# An antibody Fv against a Sulfurimonas periplasmic protein

The starting design is an antibody Fv set against a largely helical site on a periplasmic protein from Sulfurimonas. All structures and outcomes here are computed, not measured, so the predicted effects on binding may be mistaken.

Target sequence, possibly a single domain: MRNIIISALLATALIAVDYSNMSIQELKNHRGGVAPEDKSAFKAAMKAKMQALSPEERKIEKEEMHAFKASILSTTPEKIAEFEAKMKSLTPERKNALKTKMSSLSMEEKFAFKTKMISMTSQELVQRADELIKEKQVQIK

Starting design: VH: QVQLQQSGPELVRPGVSVKISCKGSGYFSAGADIHWVKQSHAESLEWIGVIDPDTGKTNYNQKFKDKATMTVDISSSTAYLELARLTSEDSAIYYCARESMILEPFDYWGQGTLVTVSS VL: DIVMTQTPKFLLVSAGDKVTITCKASQSIEEYLTWYQQKPGQSPKLLIYYAYIRYAGVPDRFTGSGYGTDFTFTISTVQAEDLAVYFCQQFYSYPFTFGGGTKVEIK

Numbering runs sequentially along each chain. Binder residues carry VH or VL, and unprefixed residues belong to the target.

In CDR-H3, VH M101, I102 and L103 lie on a hydrophobic patch that includes I80, F83, L98 and M102. Salt bridges surround it: VH D33 and D52 pair with K99, VH D54 with K95, VH R98 with E84, and VH E104 with K110 and K114. VL rests around K69, L73 and M107. Each variant is compared with the parent sequence, the best design up to that point.

Variant 1. VH M101F with VL E31W scores above the parent sequence. In CDR-H3, the phenylalanine keeps the methionine's contacts with F83, M87, L98, K99, M102 and M117, and a rigid ring may suit this mostly nonpolar surface. In CDR-L1, the tryptophan gives up a salt bridge to K69 and lies against M65 as well as M107. VH G26 loses its backbone hydrogen bond to K88. Either edit could supply the gain, and both carry forward.

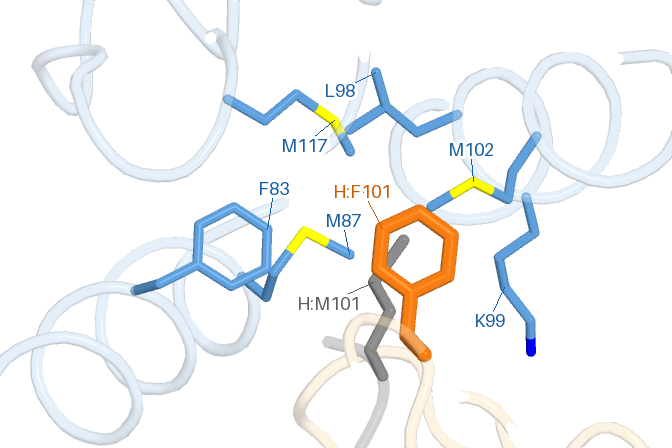
VH M101F among target F83, M87, L98 and M102, with the old side chain gray, the new one orange and target residues blue. The close-ups each come from a single predicted structure, whose polar contacts are dashed; the text follows the consensus of the predictions, so the two can differ.

Variant 2. VH I102R with VL Y92S ranks far lower, and no reliable pose emerges. VH I102 sits against F83, K114 and I118, with a backbone hydrogen bond to K114, so arginine would bring positive charge beside a lysine. The serine also removes the CDR-L3 ring that touches K43.

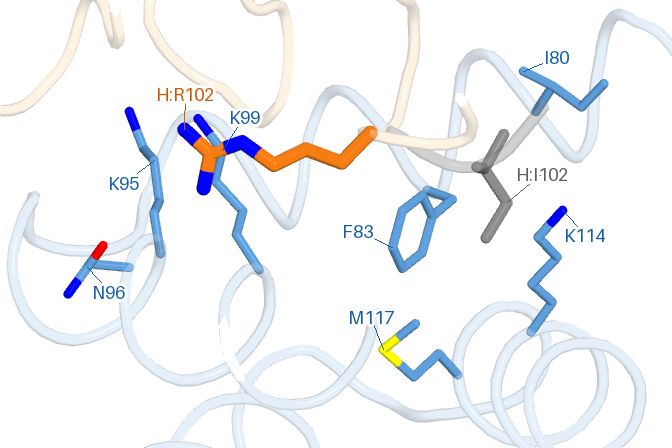
VH I102R laid onto the earlier design's pose, with target I80, F83, K99 and K114.

Variant 3. Combining VH A30S, VH F101W and VL W31E drops the design far below the parent sequence. The complex is too uncertain to read. In the parent, VH A30 of CDR-H1 touches E84 and VL W31 covers M65 and M107. Tryptophan may be too large for the space VH F101 occupies, though the other edits could contribute.

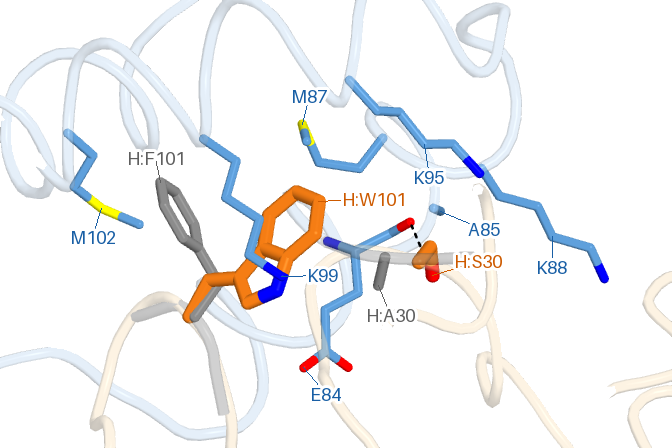
VH F101W and A30S, with target E84, M87, K88, K99 and M102.

Variant 4. VH A30S, VH A32S and VL W31E together rank lower. VH S30 still touches E84, while VH S32 loses the alanine's marginal contact with K99. VL E31 regains the K69 salt bridge and keeps M107 but leaves M65, and VL Y50 picks up L73. The salt bridge may be worth less than the tryptophan's nonpolar surface. This milder fall also points to VH F101W as the main trouble in variant 3.

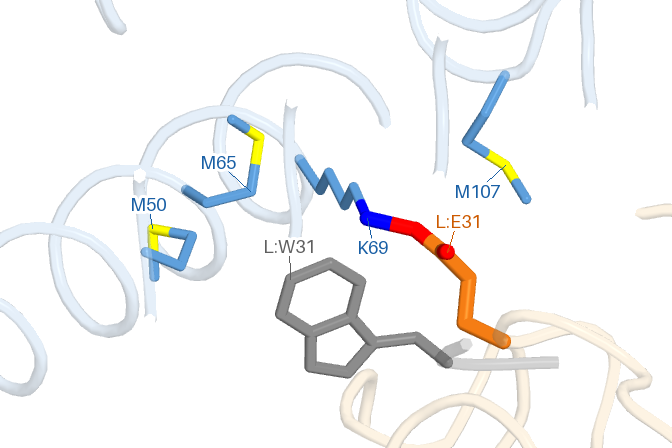
VL W31E, with target M50, M65, K69 and M107.

Variant 5. VH A30R, G31W and D54E score far below the parent sequence, leaving no dependable model of the complex. In the parent, the backbone of VH G31 hydrogen-bonds to K99, and VH D54 in CDR-H2 pairs with K95. Glutamate keeps that charge, so the likelier problem is two bulky side chains in a closely fitting CDR-H1.

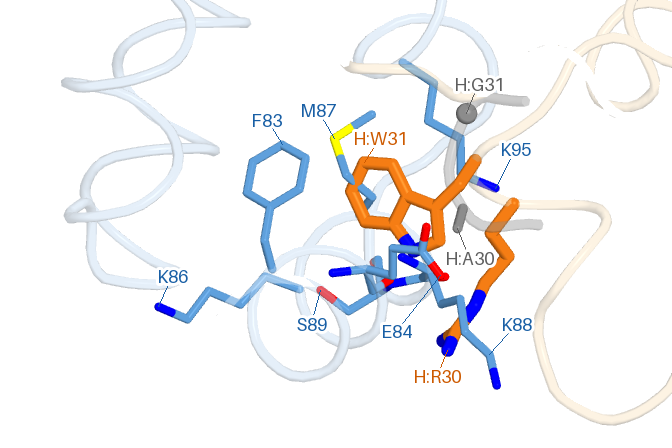
VH G31W and A30R laid onto the earlier design's pose, with target E84, M87, K88 and K95.

Variant 6. With VH A30P and VL Y50F, the design ranks much lower and cannot be placed with confidence. Proline could distort CDR-H1 where it meets E84. VL Y50 in CDR-L2 lies against F68 and M107, which phenylalanine should also be able to do, so the contacts do not explain any cost from that edit.

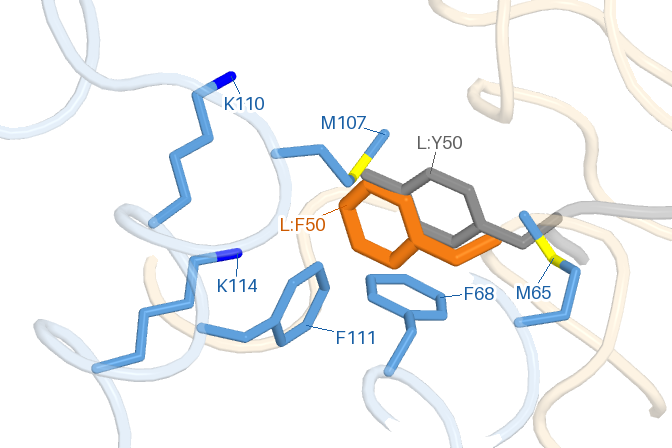
VL Y50F, with target F68, M107, K110 and F111.

Variant 7. VH G31F with VL Y49W falls far below the parent sequence, with no trustworthy pose. A ring replacing the glycine may obstruct the backbone's approach to K99. VL Y49, a framework residue, only grazes I72, but enlarging it could disturb the neighboring loops.

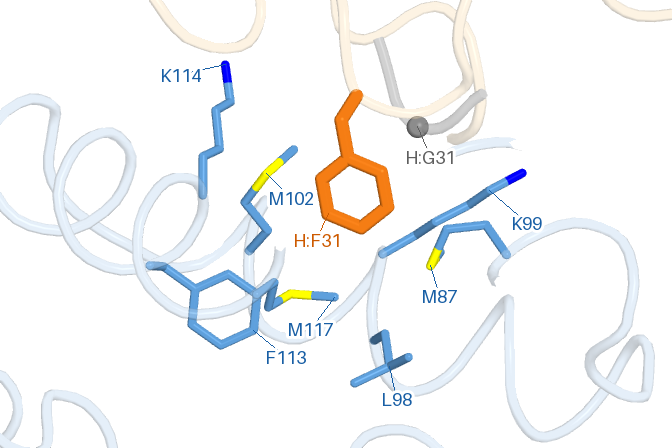
VH G31F, with target M87, L98, K99 and M102.

Variant 8. The pair VH P53S and VL Y50R ranks far lower, and its placement is unresolved. VH P53 hardly reaches K99, but it may shape CDR-H2 between the aspartates that engage K99 and K95. Arginine replaces a ring resting on F68 and M107 with a positive charge, probably a poor match for that surface.

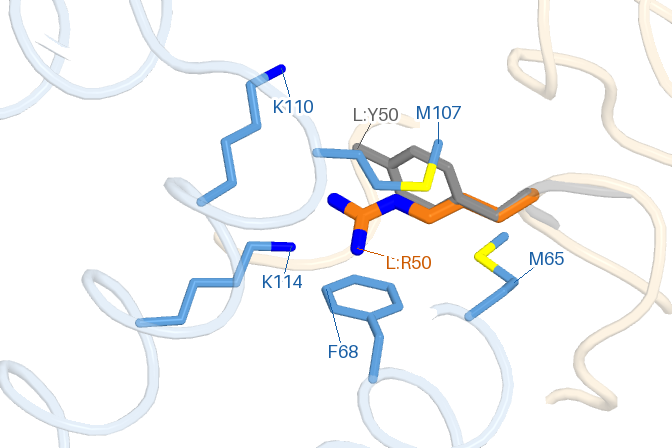
VL Y50R laid onto the earlier design's pose, with target F68, M107, K110 and K114.

Variant 9. VH G26P, VH S29K and VL S28A score well below the parent sequence, and no convincing pose forms. VH G26 only brushes K88, and VL S28 has no stable target contact. VH S29 makes a backbone hydrogen bond to K95, so lysine there could be repelled, while proline could strain the start of CDR-H1.

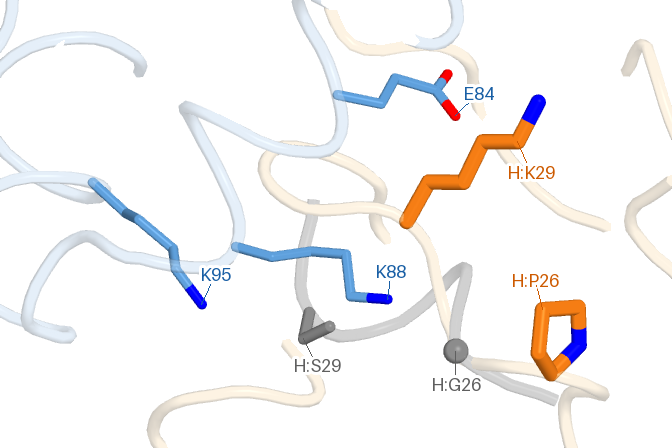
VH S29K and G26P laid onto the earlier design's pose, with target E84, K88 and K95.

Variant 10. VH D52K with VL I53F ranks much lower, without a credible pose. The first edit turns a salt-bridge partner of K99 into a like charge, the most plausible cause. The second enlarges a CDR-L2 side chain that rests on K69, and its share is unknown.

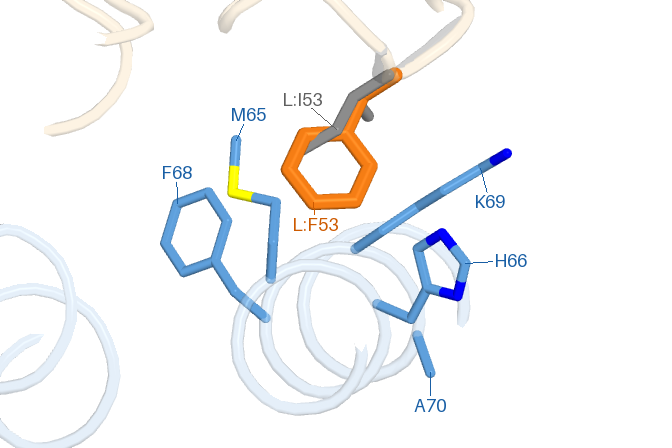
VL I53F laid onto the earlier design's pose, with target H66, F68, K69 and A70.

Variant 11. VL Y32K with VL Y52F ranks higher, and the pose shifts. In CDR-L2, VL Y52 lies on M65, whereas VL F52 meets the target loop at G32. VL Y67 gains contacts with N29 and H30. In CDR-L1, VL K32 replaces a ring that only skims M107 and K110, and puts a like charge near K110. The new packing may outweigh that repulsion. Both edits enter the parent sequence.

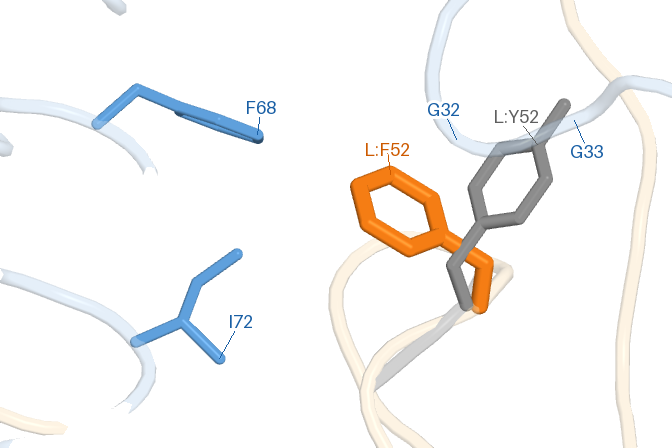
VL Y52F, the old binder laid onto the new pose, with target G32, G33, F68 and I72.

Variant 12. VH A30S, VH P105A and VL F91Y lift the design above the parent sequence. VH S30 keeps the contact with E84 but not the one with K88. Neither VH 105 in CDR-H3 nor VL 91 in CDR-L3 steadily touches the target, before or after, so any effect of theirs is probably through loop shape. The pose moves again: VL I53 gains F68, VL T63 gains G33, VL S65 takes over H30 from VL Y67, and VL K32 is no longer close to K110. VH F101 loses M87. All three edits are kept, with no way to divide the credit.

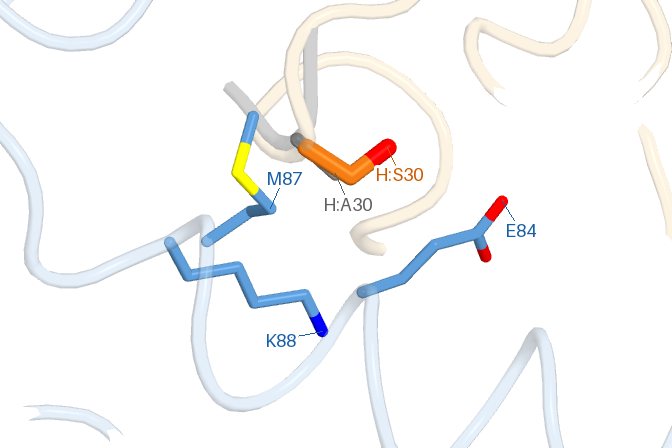
VH A30S, with target E84, M87 and K88.

Variant 13. Restoring the starting residues with VH F101M, VL W31E and VL F52Y ranks lower. The methionine adds M87 and M117, and VH E104 regains its salt bridge to K114, but the light chain loses contacts as the pose shifts. VL E31 gives up S106. VL Y52 merely grazes M107 and F111, where phenylalanine nestles against R31, G32, F68 and M107. The framework also loses H30 and G33, so weaker VL packing is a likely cause.

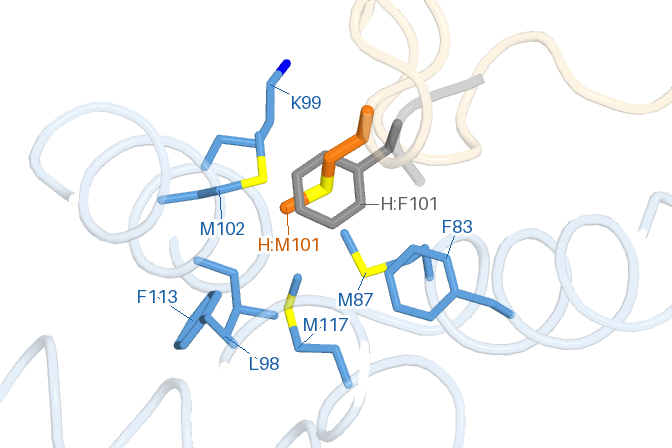
VH F101M, with target F83, M87, L98, M102 and M117.

Variant 14. VH E104D with VL W31E scores below the parent sequence. The aspartate pairs with both K110 and K114, where glutamate pairs with K110 alone, but it no longer packs along K110. VL E31 keeps M107 and loses S106. VH F101 regains M87, and VH D54 leaves P92. Here too, an added salt bridge does not appear to repay lost packing.

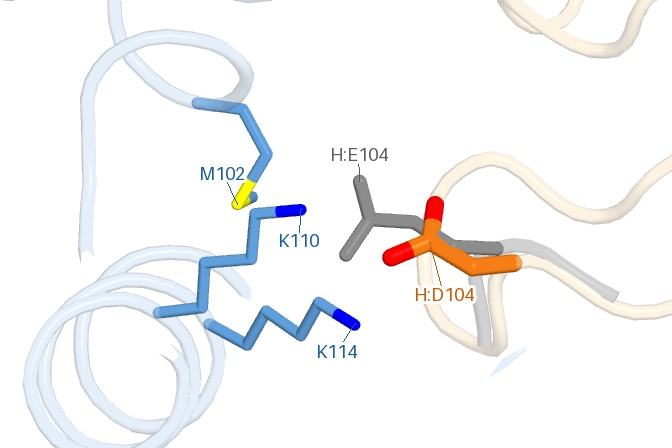
VH E104D, with target M102, K110 and K114.

Variant 15. VH G31E with VL Y49D ranks far lower. In a shifted pose, VH E31 leans on M87 and K88, and the backbone hydrogen bond to K99 is gone. VH S30 leaves E84 and takes over hydrogen bonding to K95 from VH S29, while VH D54 loses P92. VL D49 loses the tyrosine's faint contacts with T75 and K114. Even a charge that complements the lysines seems to displace CDR-H1 when it replaces this glycine.

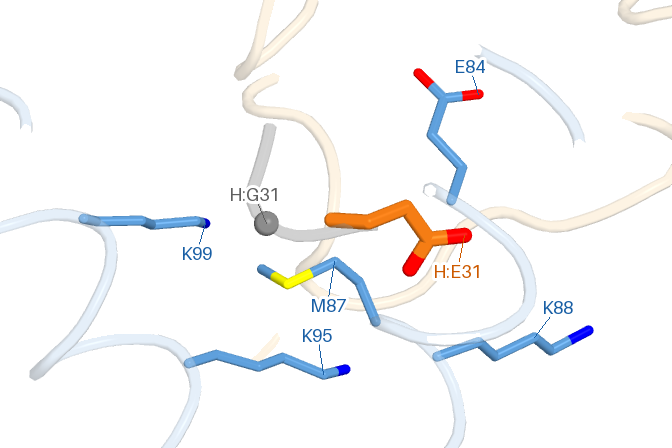
VH G31E, with target M87, K88, K95 and K99.

Variant 16. VH S29L with VH I102Q scores level with the parent sequence, which stays unchanged. VH L29 loses the hydrogen bond to K95. VH Q102 gives up I118 but keeps I80, F83 and K114, including the backbone hydrogen bond. VH F101 gains F113, while VH S30 loses E84 and VL S65 loses H30. Unless the edits offset each other, both positions accept an uncharged substitute, which suggests that positive charge contributed in variants 2 and 9.

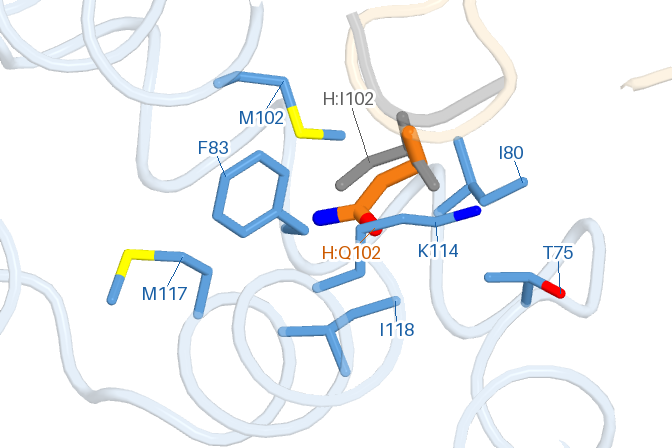
VH I102Q, with target I80, F83, K114 and I118.

The best design is variant 12, carrying VH A30S, M101F and P105A with VL E31W, Y32K, Y52F and F91Y. It ranks far above the start, and its predicted interface is moderately confident.

Final design: VH: QVQLQQSGPELVRPGVSVKISCKGSGYFSSGADIHWVKQSHAESLEWIGVIDPDTGKTNYNQKFKDKATMTVDISSSTAYLELARLTSEDSAIYYCARESFILEAFDYWGQGTLVTVSS VL: DIVMTQTPKFLLVSAGDKVTITCKASQSIEWKLTWYQQKPGQSPKLLIYYAFIRYAGVPDRFTGSGYGTDFTFTISTVQAEDLAVYFCQQYYSYPFTFGGGTKVEIK

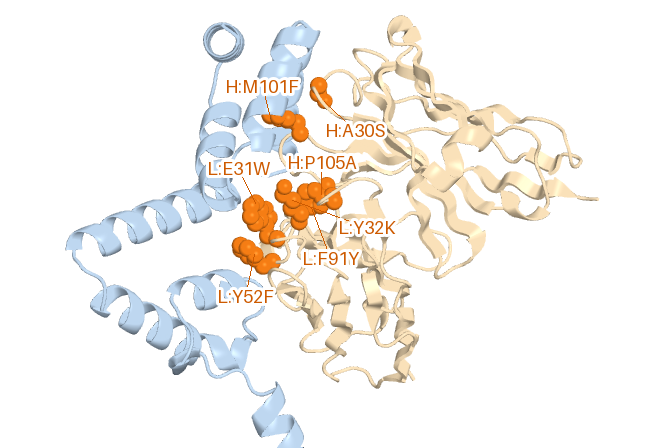
The final complex, with the target pale blue, the binder pale orange and side chains that differ from the start as orange spheres.

The predictions favor a hydrophobic CDR-H3 tip on I80, F83, L98 and M102, with phenylalanine at VH 101, isoleucine or perhaps glutamine at VH 102, and leucine at VH 103. Around it, they favor keeping acids at VH 33 and 52 for K99, VH 54 for K95 and VH 104 for K110, plus VH R98 for E84. CDR-H1 appears to need glycine at VH 31 and a small residue at VH 30. On the light chain, the favored surface is aromatic and nonpolar: VL W31 on S106 and M107, VL Y50 on K110 and F111, VL F52 between G32 and F68, and VL I53 on F68 and I72.

Since every variant combines edits, the cautions are inferences. The predictions argue against positive charge at VH 29, 52 or 102 or VL 50, proline or bulk at VH 30 and 31, tryptophan at VH 101, and replacing the tryptophan at VL 31 with glutamate.